Worked Example: Fitting a Nanobody to a Helical Face of a Bacterial DNA Polymerase

The surface covered in this example is a helical face of a bacterial DNA-directed DNA polymerase, an enzyme that copies DNA; the chain used may be only one domain of it. The middle of the face is greasy, with Pro81, Ile83, Val84, Leu85 and Leu87. Beside it lies an acidic and polar stretch, Thr88, Glu89, Glu91, Gln92 and Glu95. Arginines stand around the edges: Arg47, Arg98, Arg116 and Arg117.

Target sequence: MRRQALALIEVAVVRDPGQGYELSLSYPSSGARALIPLCTFIEEWLRDLGAIVSGAGDRVFNFDERSHLQELVARTSIRGPEIVLALTEVEQARELARGNVNPQLIINGLVRNLRRRLIAT

The binder is a nanobody, a single antibody domain that makes most of its contacts through three loops, CDR1, CDR2 and CDR3. Its residues are numbered sequentially along the chain shown.

Starting binder sequence: QVQLQESGGGLVQAGGSLRLSCAAAGRLPSNTVMGWFRQAPGKEREFVGTMLRSSGYTYYADSVKGRFIISRDNAKNTVYLQMNSLKPEDTAVYYCAAIIPRRGTGEEDRYWGQGTQVTVSS

Computed backbone of the complex, before any changes:
Amino acid sequence: MRRQALALIEVAVVRDPGQGYELSLSYPSSGARALIPLCTFIEEWLRDLGAIVSGAGDRVFNFDERSHLQELVARTSIRGPEIVLALTEVEQARELARGNVNPQLIINGLVRNLRRRLIAT
Amino acid sequence: QVQLQESGGGLVQAGGSLRLSCAAAGRLPSNTVMGWFRQAPGKEREFVGTMLRSSGYTYYADSVKGRFIISRDNAKNTVYLQMNSLKPEDTAVYYCAAIIPRRGTGEEDRYWGQGTQVTVSS
Repeated sequence: MRRQALALIEVAVVRDPGQGYELSLSYPSSGARALIPLCTFIEEWLRDLGAIVSGAGDRVFNFDERSHLQELVARTSIRGPEIVLALTEVEQARELARGNVNPQLIINGLVRNLRRRLIAT
Repeated sequence: QVQLQESGGGLVQAGGSLRLSCAAAGRLPSNTVMGWFRQAPGKEREFVGTMLRSSGYTYYADSVKGRFIISRDNAKNTVYLQMNSLKPEDTAVYYCAAIIPRRGTGEEDRYWGQGTQVTVSS
């Protein structure tokens, strides 16, 4: 699940807009509460990205992926101040999962909202 | 509706410290992002730092990182900006902001205080 969360973030910040929809189809159409642990991993990766962007990369929780996160930040121009707002999008996705909203809708919306927050248009 | 009031501004010598407070009146959802911004005369408003109210996660501008600390008292609906090792370049009007995401749209409401003046003399 930790790697699934990283893959979701990569789709949001690197891929074209249609790939979020394609990713969402890989999830089941019910049982949204299974997404709650995924949201926790996404928040952890976002905090690690915040540490990379702020020059504190030696403080990442996922130290095994530090170099990969540094490369991701370098090629995507992730906006550091927006990390905090991206975390609010993950909190909203968690609440939708608690409410048992269709998992595919949650994932598609989350990818779109993370991209909007993190990537300059 | 949220109303914000900054306090604690004033005159301080370079190298000194100052603590700003931002008290919120009105409902603050847990997903509110509290922020500090500043504006020097003739310049655009500049990001200083933010805190996610629910978790306490913070992010700071490079120009203040290591010197400024955002903290909170959620029971009082108050956030603080502790400013240490102040420099003349920190002279500005400091604004508190509450950024409240709207459900399901990725939009947000932004509320601003009226500002408090901080002047750092050399």

At the outset, the binder's Val33 (CDR1) lay against the target's Val84 and Leu85. In CDR2, Leu52 packed on Leu87 and Glu91, Ser54 hydrogen-bonded to Glu91, and Tyr57 and Tyr59 covered the greasy center and its rim. In CDR3, Glu108 formed a salt bridge with Arg117. Every structure and every verdict below is a prediction model's reading of the interface, not a laboratory measurement. Each round was compared with the parent sequence, the best design up to that point.

1. With N31T/E107Y introduced into the binder, binding to the target was predicted to improve. Both mutations were carried forward. In CDR1, Asn31 had made only slight contact with the target's Thr88 and Glu91; Thr31 packed on Glu91. In CDR3, Glu107 had hardly met Arg116 and Arg117, whereas Tyr107 packed on Arg116 and hydrogen-bonded to it. The tyrosine's ring and hydroxyl may have used the arginine better, though the round did not separate the two changes.

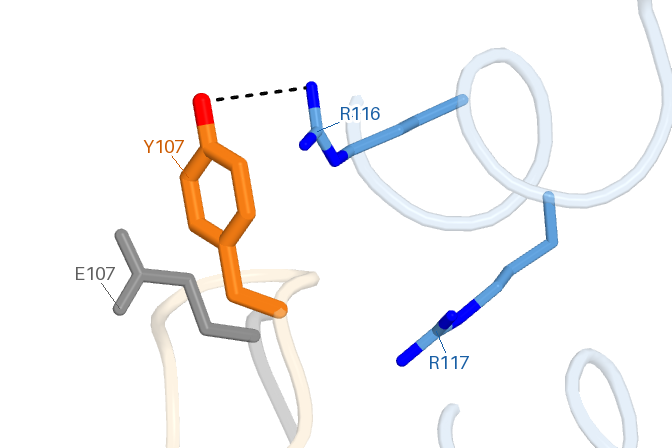
Close-up of E107Y near target residues Arg116 and Arg117, with the old side chain gray, the new one orange and the target blue. The close-ups each come from a single predicted structure, whose polar contacts are dashed; the text goes by what most predictions agree on, which may be fewer bonds.

2. The change was S54A/Y59L, and its predicted effect on the binder's hold on the target was a much looser grip. The parent sequence stayed as it was. Both positions are in CDR2. Ala54 lost the hydrogen bond that Ser54 had made to the target's Glu91. Leu59 still packed on Gly80 and reached Gly50 and Val84, but left Ser54 and Pro81 of the target. Tyr57 also lost its packing on Ile83. Alanine has no hydroxyl to replace the lost bond, which may be part of the cause.

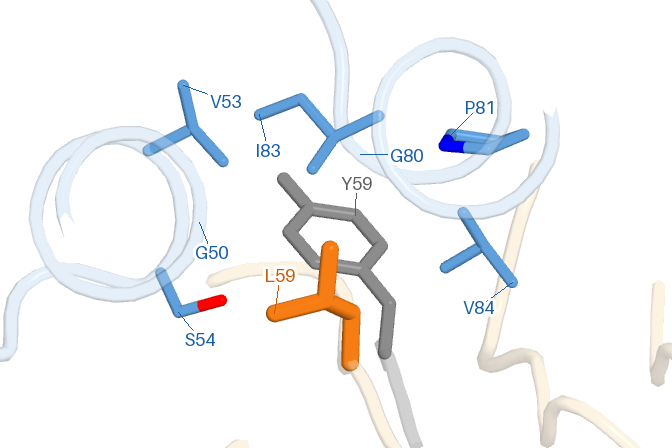
Close-up of Y59L among target residues Gly50, Val53, Ser54, Gly80, Pro81, Ile83 and Val84.

3. The T50L/E108Y variant was, by prediction, a stronger binder than the parent sequence, and both mutations were kept. Thr50 (CDR2) had only grazed the target's Val84; Leu50 packed on Val84 and Pro81. Glu108 (CDR3) gave up its salt bridge with Arg117. In exchange, Tyr108 packed on Leu85 and Arg117, and its side chain hydrogen-bonded to Thr88, Glu89 and the backbone of Leu85. Tyrosine is both greasy and polar, which plausibly suited this mixed patch. The gain belongs to the pair.

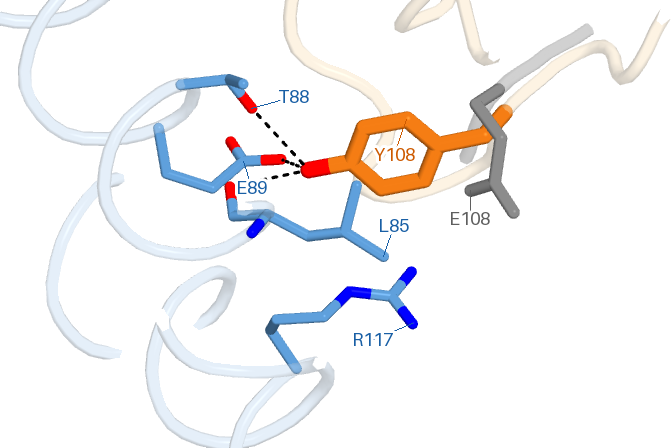
Close-up of E108Y with target residues Leu85, Thr88, Glu89 and Arg117.

4. In silico, the S30K/T31H variant's affinity improved over the parent sequence, so both CDR1 mutations were carried forward. His31 hydrogen-bonded to the target's Glu91 and Glu95, packed on Glu91 and Gln92, and made a backbone hydrogen bond to Thr88; Thr31 had only brushed this area. Lys30 looked less helpful, since it sat near Arg98, a like charge. Tyr107 lost its hydrogen bond to Arg116 but still packed there. Histidine's polar ring probably suited the acidic stretch.

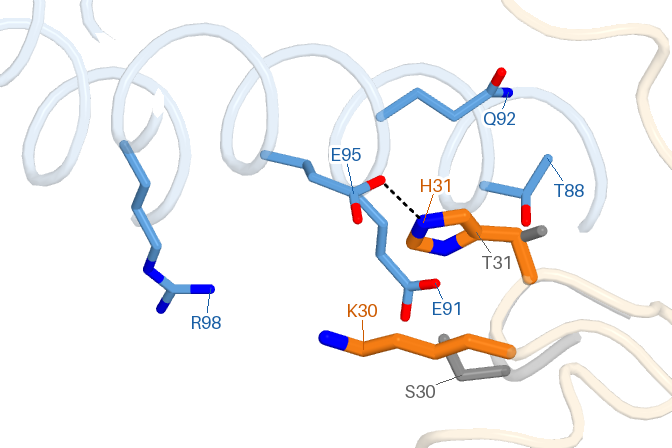
Close-up of S30K and T31H with target residues Thr88, Glu91, Gln92, Glu95 and Arg98.

5. Probably, G104S/G106Q left the binder binding the target far less tightly; the parent sequence was retained. Both glycines, in CDR3, had made only light contacts. Ser104 made no lasting contact with the target, and Gln106 touched only Arg117, slightly. The losses spread further: Leu52 left Thr88, Pro101 left Gln92, and Thr105 lost its backbone hydrogen bond to Arg116. Side chains where glycine had none may have shifted the loop.

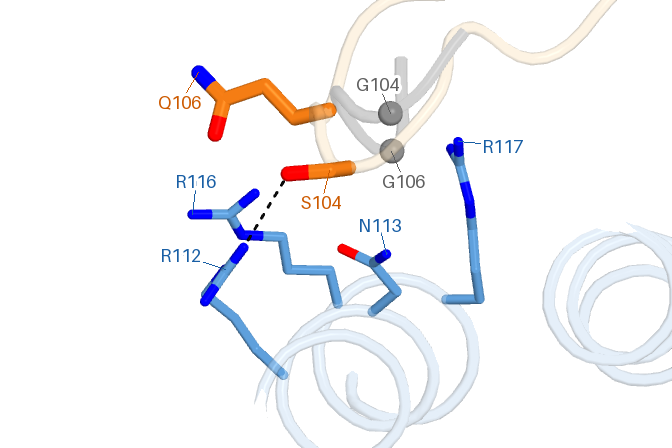
Close-up of G104S and G106Q, the old binder laid onto the new pose, with target residues Arg112, Asn113, Arg116 and Arg117.

6. Of H31Y/Y107A, the note read: predicted to weaken affinity for the target. Neither mutation was kept. Tyr31 (CDR1) still packed on the target's Glu91 and Gln92 but lost all of His31's hydrogen bonds, including the one from its backbone to Thr88. Ala107 (CDR3) no longer packed on Arg116 and only grazed Arg117. Alanine is small and uncharged, so it had little to offer an arginine, but the two changes cannot be told apart.

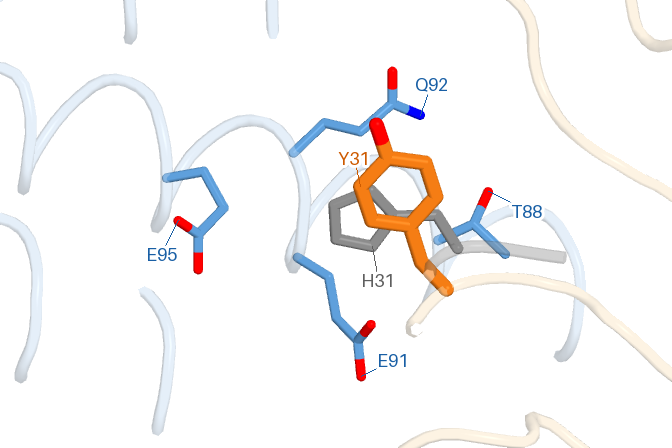
Close-up of H31Y with target residues Thr88, Glu91, Gln92 and Glu95.

7. With G106H/Y107F introduced, binding to the target was predicted to weaken, and the parent sequence did not change. In CDR3, His106 packed on the target's Arg116 and made a backbone hydrogen bond to Arg117, more than Gly106 had managed. Its neighbor Phe107, however, lost steady contact with the target, and Thr105 lost its backbone hydrogen bond to Arg116. The bulk added at 106 may have displaced the residues beside it.

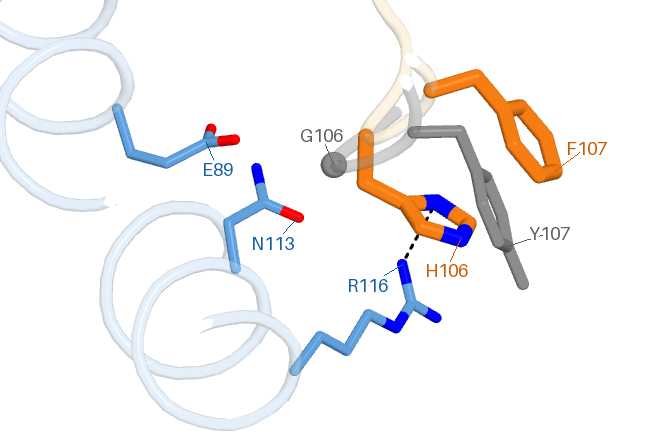
Close-up of G106H and Y107F with target residues Glu89, Asn113 and Arg116.

8. The change was G104Q/Y107D, and its predicted effect on the binder's hold on the target was neither tighter nor looser. It was not adopted. Gln104 packed on the target's Leu96 and made a backbone hydrogen bond to Asn113. Asp107 gave up Tyr107's packing on Arg116, keeping only a faint contact. Aspartate's negative charge near arginine may have offset the lost packing, or the new contacts at 104 may have done so.

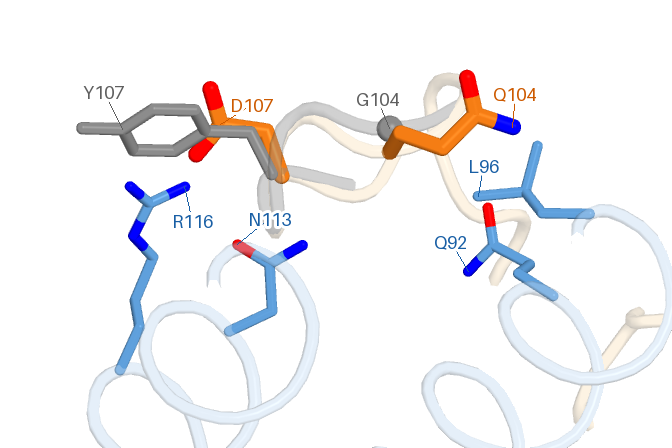
Close-up of G104Q and Y107D with target residues Gln92, Leu96, Asn113 and Arg116.

9. The H31N/G106S variant was predicted to be a weaker binder than the parent sequence, which therefore remained in place. Asn31 kept only light contact with the target's Thr88 and Glu91, losing His31's hydrogen bonds and packing. Ser106 gained a backbone hydrogen bond to Arg117. Elsewhere, Val33 left Leu85 and Leu52 left Thr88. Asparagine is smaller than histidine and has no ring, a likely reason for the poorer coverage, though G106S may have contributed.

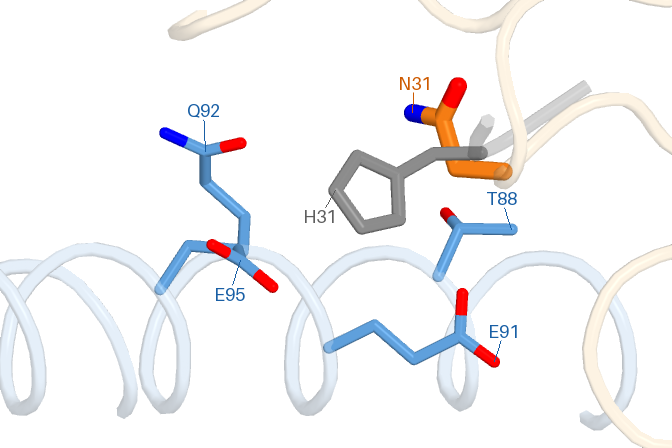
Close-up of H31N with target residues Thr88, Glu91, Gln92 and Glu95.

10. In silico, the Y59R/Y108I variant's affinity declined sharply relative to the parent sequence, and neither mutation was kept. Tyr59 had packed on the target's Val53, Ser54, Gly80 and Pro81, while Tyr108 had packed on Leu85, Thr88 and Arg117 and hydrogen-bonded to Glu89 and the backbone of Leu85. The model could not place the variant reliably, so no new contacts can be read. Isoleucine, at least, cannot form the hydrogen bonds of a tyrosine side chain.

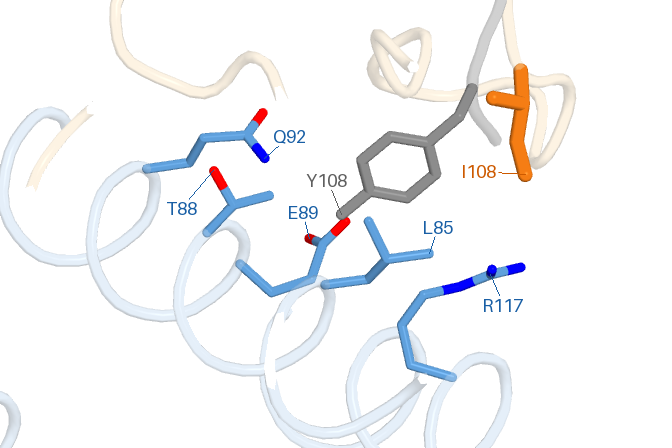
Close-up of Y108I, the variant laid onto the earlier design's pose, with target residues Leu85, Thr88, Glu89, Gln92 and Arg117.

11. Probably, H31F/Y59T left the binder binding the target just as tightly; the parent sequence was retained. Phe31 lost the histidine's hydrogen bonds but packed on the target's Glu91, Gln92 and Glu95. Thr59 covered less than Tyr59 had, keeping Gly80 and gaining Val84, while Leu50 moved off Val84. An aromatic ring at 31 may have preserved enough packing to balance the losses.

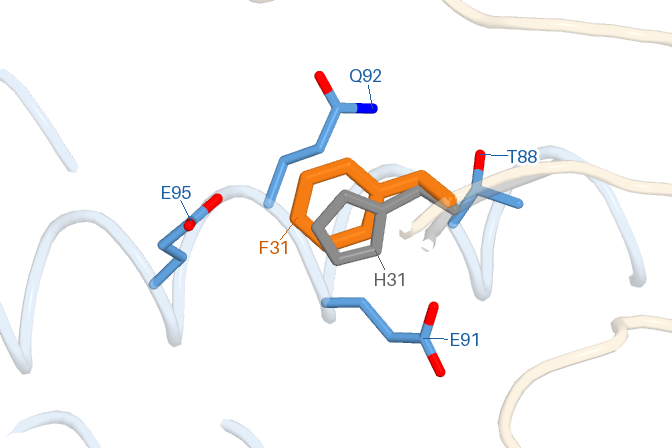
Close-up of H31F with target residues Thr88, Glu91, Gln92 and Glu95.

12. Of L50F/Y57R, the note read: predicted to weaken affinity for the target greatly. Both CDR2 mutations were dropped. Leu50 had packed on the target's Pro81 and Val84, and Tyr57 on Arg47, Val84 and Leu87. No trustworthy arrangement of the variant emerged, so its contacts explain nothing directly. An arginine at 57 would bring a positive charge toward the target's own Arg47, one plausible objection.

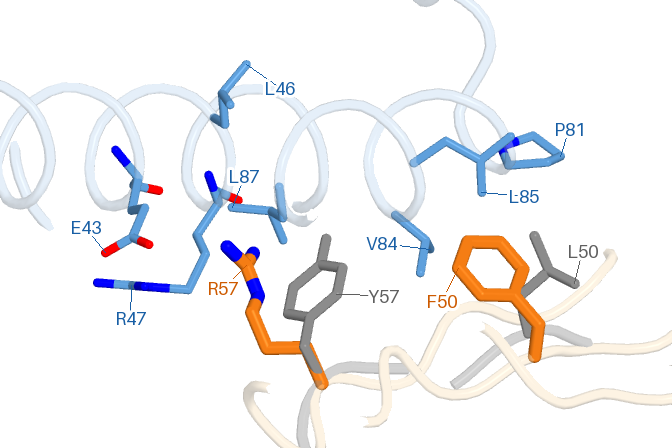
Close-up of L50F and Y57R, the variant laid onto the earlier design's pose, with target residues Glu43, Leu46, Arg47, Pro81, Val84, Leu85 and Leu87.

13. With H31R/S54Q introduced, binding to the target was predicted to weaken greatly, and the parent sequence stood. On paper Arg31 looked attractive: it formed a salt bridge with the target's Glu89 and hydrogen-bonded to Gln92. Gln54 packed on Glu91 but lost Ser54's hydrogen bond to it. Meanwhile Val33 left Leu85 and Pro101 left Gln92. The new contacts do not explain so large a drop; the larger side chains may have disturbed the surrounding fit.

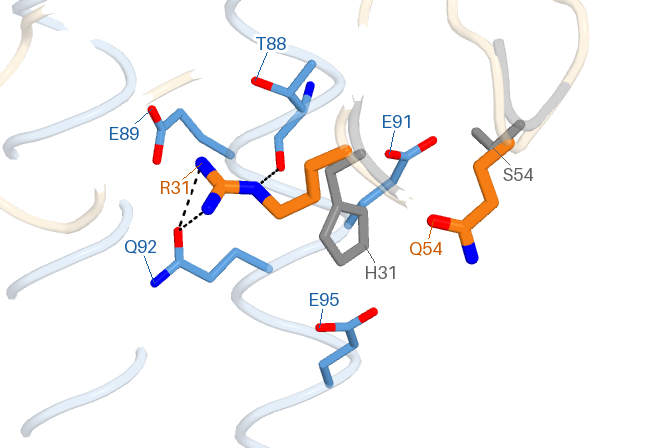
Close-up of H31R and S54Q with target residues Thr88, Glu89, Glu91, Gln92 and Glu95.

14. The change was L50M/L52F, and its predicted effect on the binder's hold on the target was a much looser grip. Neither CDR2 mutation was kept. Leu50 had packed on the target's Pro81 and Val84, and Leu52 on Leu87, Thr88 and Glu91. The model offered no dependable position for the variant. Since both replacements are also greasy, polarity is an unlikely culprit; size and shape are better candidates.

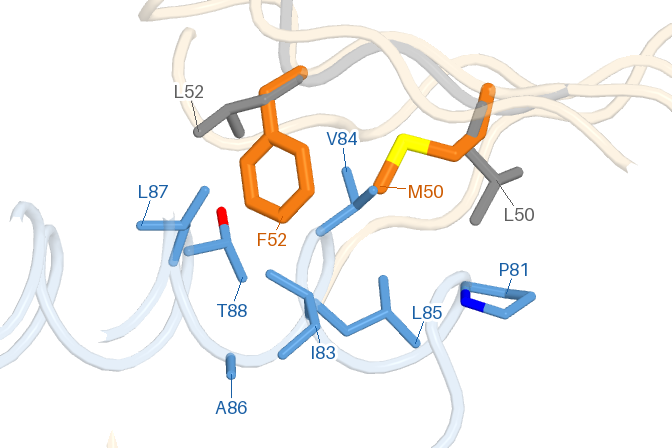
Close-up of L50M and L52F, the variant laid onto the earlier design's pose, with target residues Pro81, Ile83, Val84, Leu85, Ala86, Leu87 and Thr88.

15. The S54T/Y59D variant was predicted to be a much weaker binder than the parent sequence, which was left unchanged. Ser54 had hydrogen-bonded to the target's Glu91, and Tyr59 had packed on Val53, Ser54, Gly80 and Pro81. Again the predicted placement was too uncertain to interpret. Threonine retains a hydroxyl, so losing that group cannot be the explanation; a charged aspartate in place of a packing tyrosine may be.

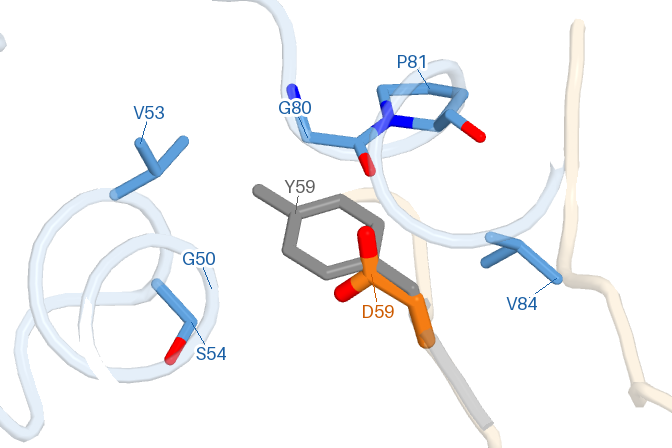
Close-up of Y59D, the variant laid onto the earlier design's pose, with target residues Gly50, Val53, Ser54, Gly80, Pro81 and Val84.

16. In silico, the G106R/R110G variant's affinity declined sharply relative to the parent sequence, and both CDR3 mutations were discarded. Arg106 packed on the target's Arg116 and made a backbone hydrogen bond to Arg117. Gly110 lost Arg110's faint touch on Leu85. Val33 also left Leu85, Leu52 left Thr88, and Pro101 exchanged Gln92 for Thr88. Placing another positive charge beside two arginines was probably unfavorable.

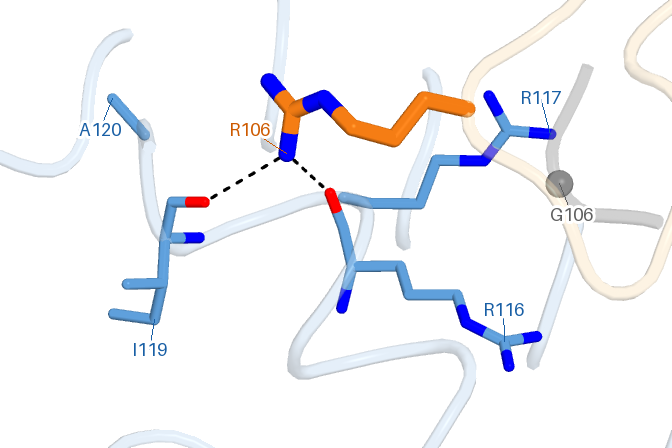
Close-up of G106R, the old binder laid onto the new pose, with target residues Arg116, Arg117, Ile119 and Ala120.

17. Probably, V33R/Y107W left the binder binding the target far less tightly, and the parent sequence was retained. Val33 (CDR1) had packed on the target's Val84 and Leu85, and Tyr107 (CDR3) on Arg116. The variant's placement could not be trusted, so its contacts are unknown. A long, charged arginine would be expected to suit the greasy pocket around Val33 poorly; the part played by Trp107 is unresolved.

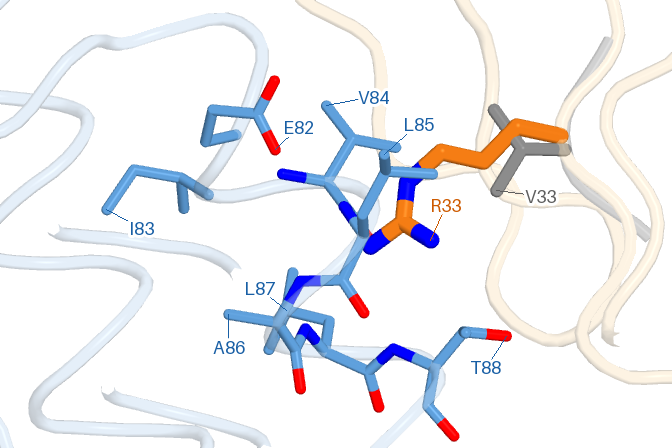
Close-up of V33R, the variant laid onto the earlier design's pose, with target residues Glu82, Ile83, Val84, Leu85, Ala86, Leu87 and Thr88.

18. Of G106P/R110M, the note read: predicted to weaken affinity for the target greatly. Neither mutation was adopted. Pro106 packed on the target's Arg116 and made a backbone hydrogen bond to Arg117, yet Val33 left Leu85, Leu52 left Thr88, and Pro101 again exchanged Gln92 for Thr88. Met110 made no steady contact. Proline is far more rigid than glycine, which may have forced the loop into a poorer shape.

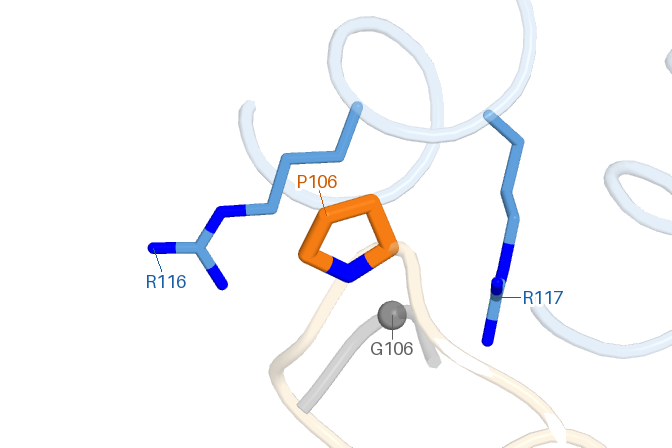
Close-up of G106P, the old binder laid onto the new pose, with target residues Arg116 and Arg117.

The best design overall was therefore the one reached in round 4, which carries S30K, N31H, T50L, E107Y and E108Y relative to the start. It was predicted to bind far more strongly than the starting binder, with a confidently modelled interface.

Final binder sequence: QVQLQESGGGLVQAGGSLRLSCAAAGRLPKHTVMGWFRQAPGKEREFVGLMLRSSGYTYYADSVKGRFIISRDNAKNTVYLQMNSLKPEDTAVYYCAAIIPRRGTGYYDRYWGQGTQVTVSS

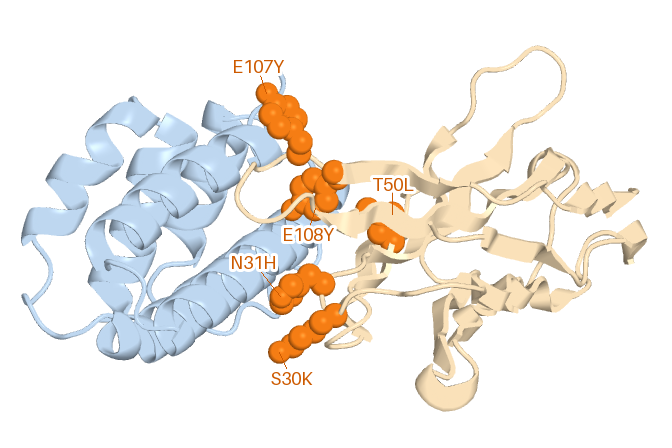
The whole final complex, with the target pale blue, the binder pale orange, and the side chains that differ from the start shown as orange spheres.

What this target wants from a binder

The predictions favor a greasy, well-shaped center. Val33, Leu50 and Leu52 cover the target's Pro81, Val84, Leu85 and Leu87, and every later replacement there came in a round that fell sharply. Tyr57 belongs to the same group, and arginine there is best avoided. At 59, tyrosine packs well; threonine was tolerated alongside H31F, while both rounds that put a charge there failed badly.

Around the center, polar groups matter. Ser54 reaches Glu91, and alanine, glutamine and threonine all appeared in much weaker variants, always with a partner mutation. Position 31 favors an aromatic ring that can meet the acidic stretch: histidine is the best supported, phenylalanine held level, and tyrosine's poorer result is clouded by Y107A. Tyr108 combines packing with hydrogen bonds, which isoleucine cannot do.

Near Arg116, Tyr107 is useful but perhaps not essential, since aspartate held level alongside G104Q. Gly106 is best left alone: all five replacements accompanied weaker predictions, even when they added contacts. That is the broader lesson. A new contact helps only if the rest of the interface stays in place. Because nearly every verdict belongs to a pair of mutations, testing them singly would be the natural next step.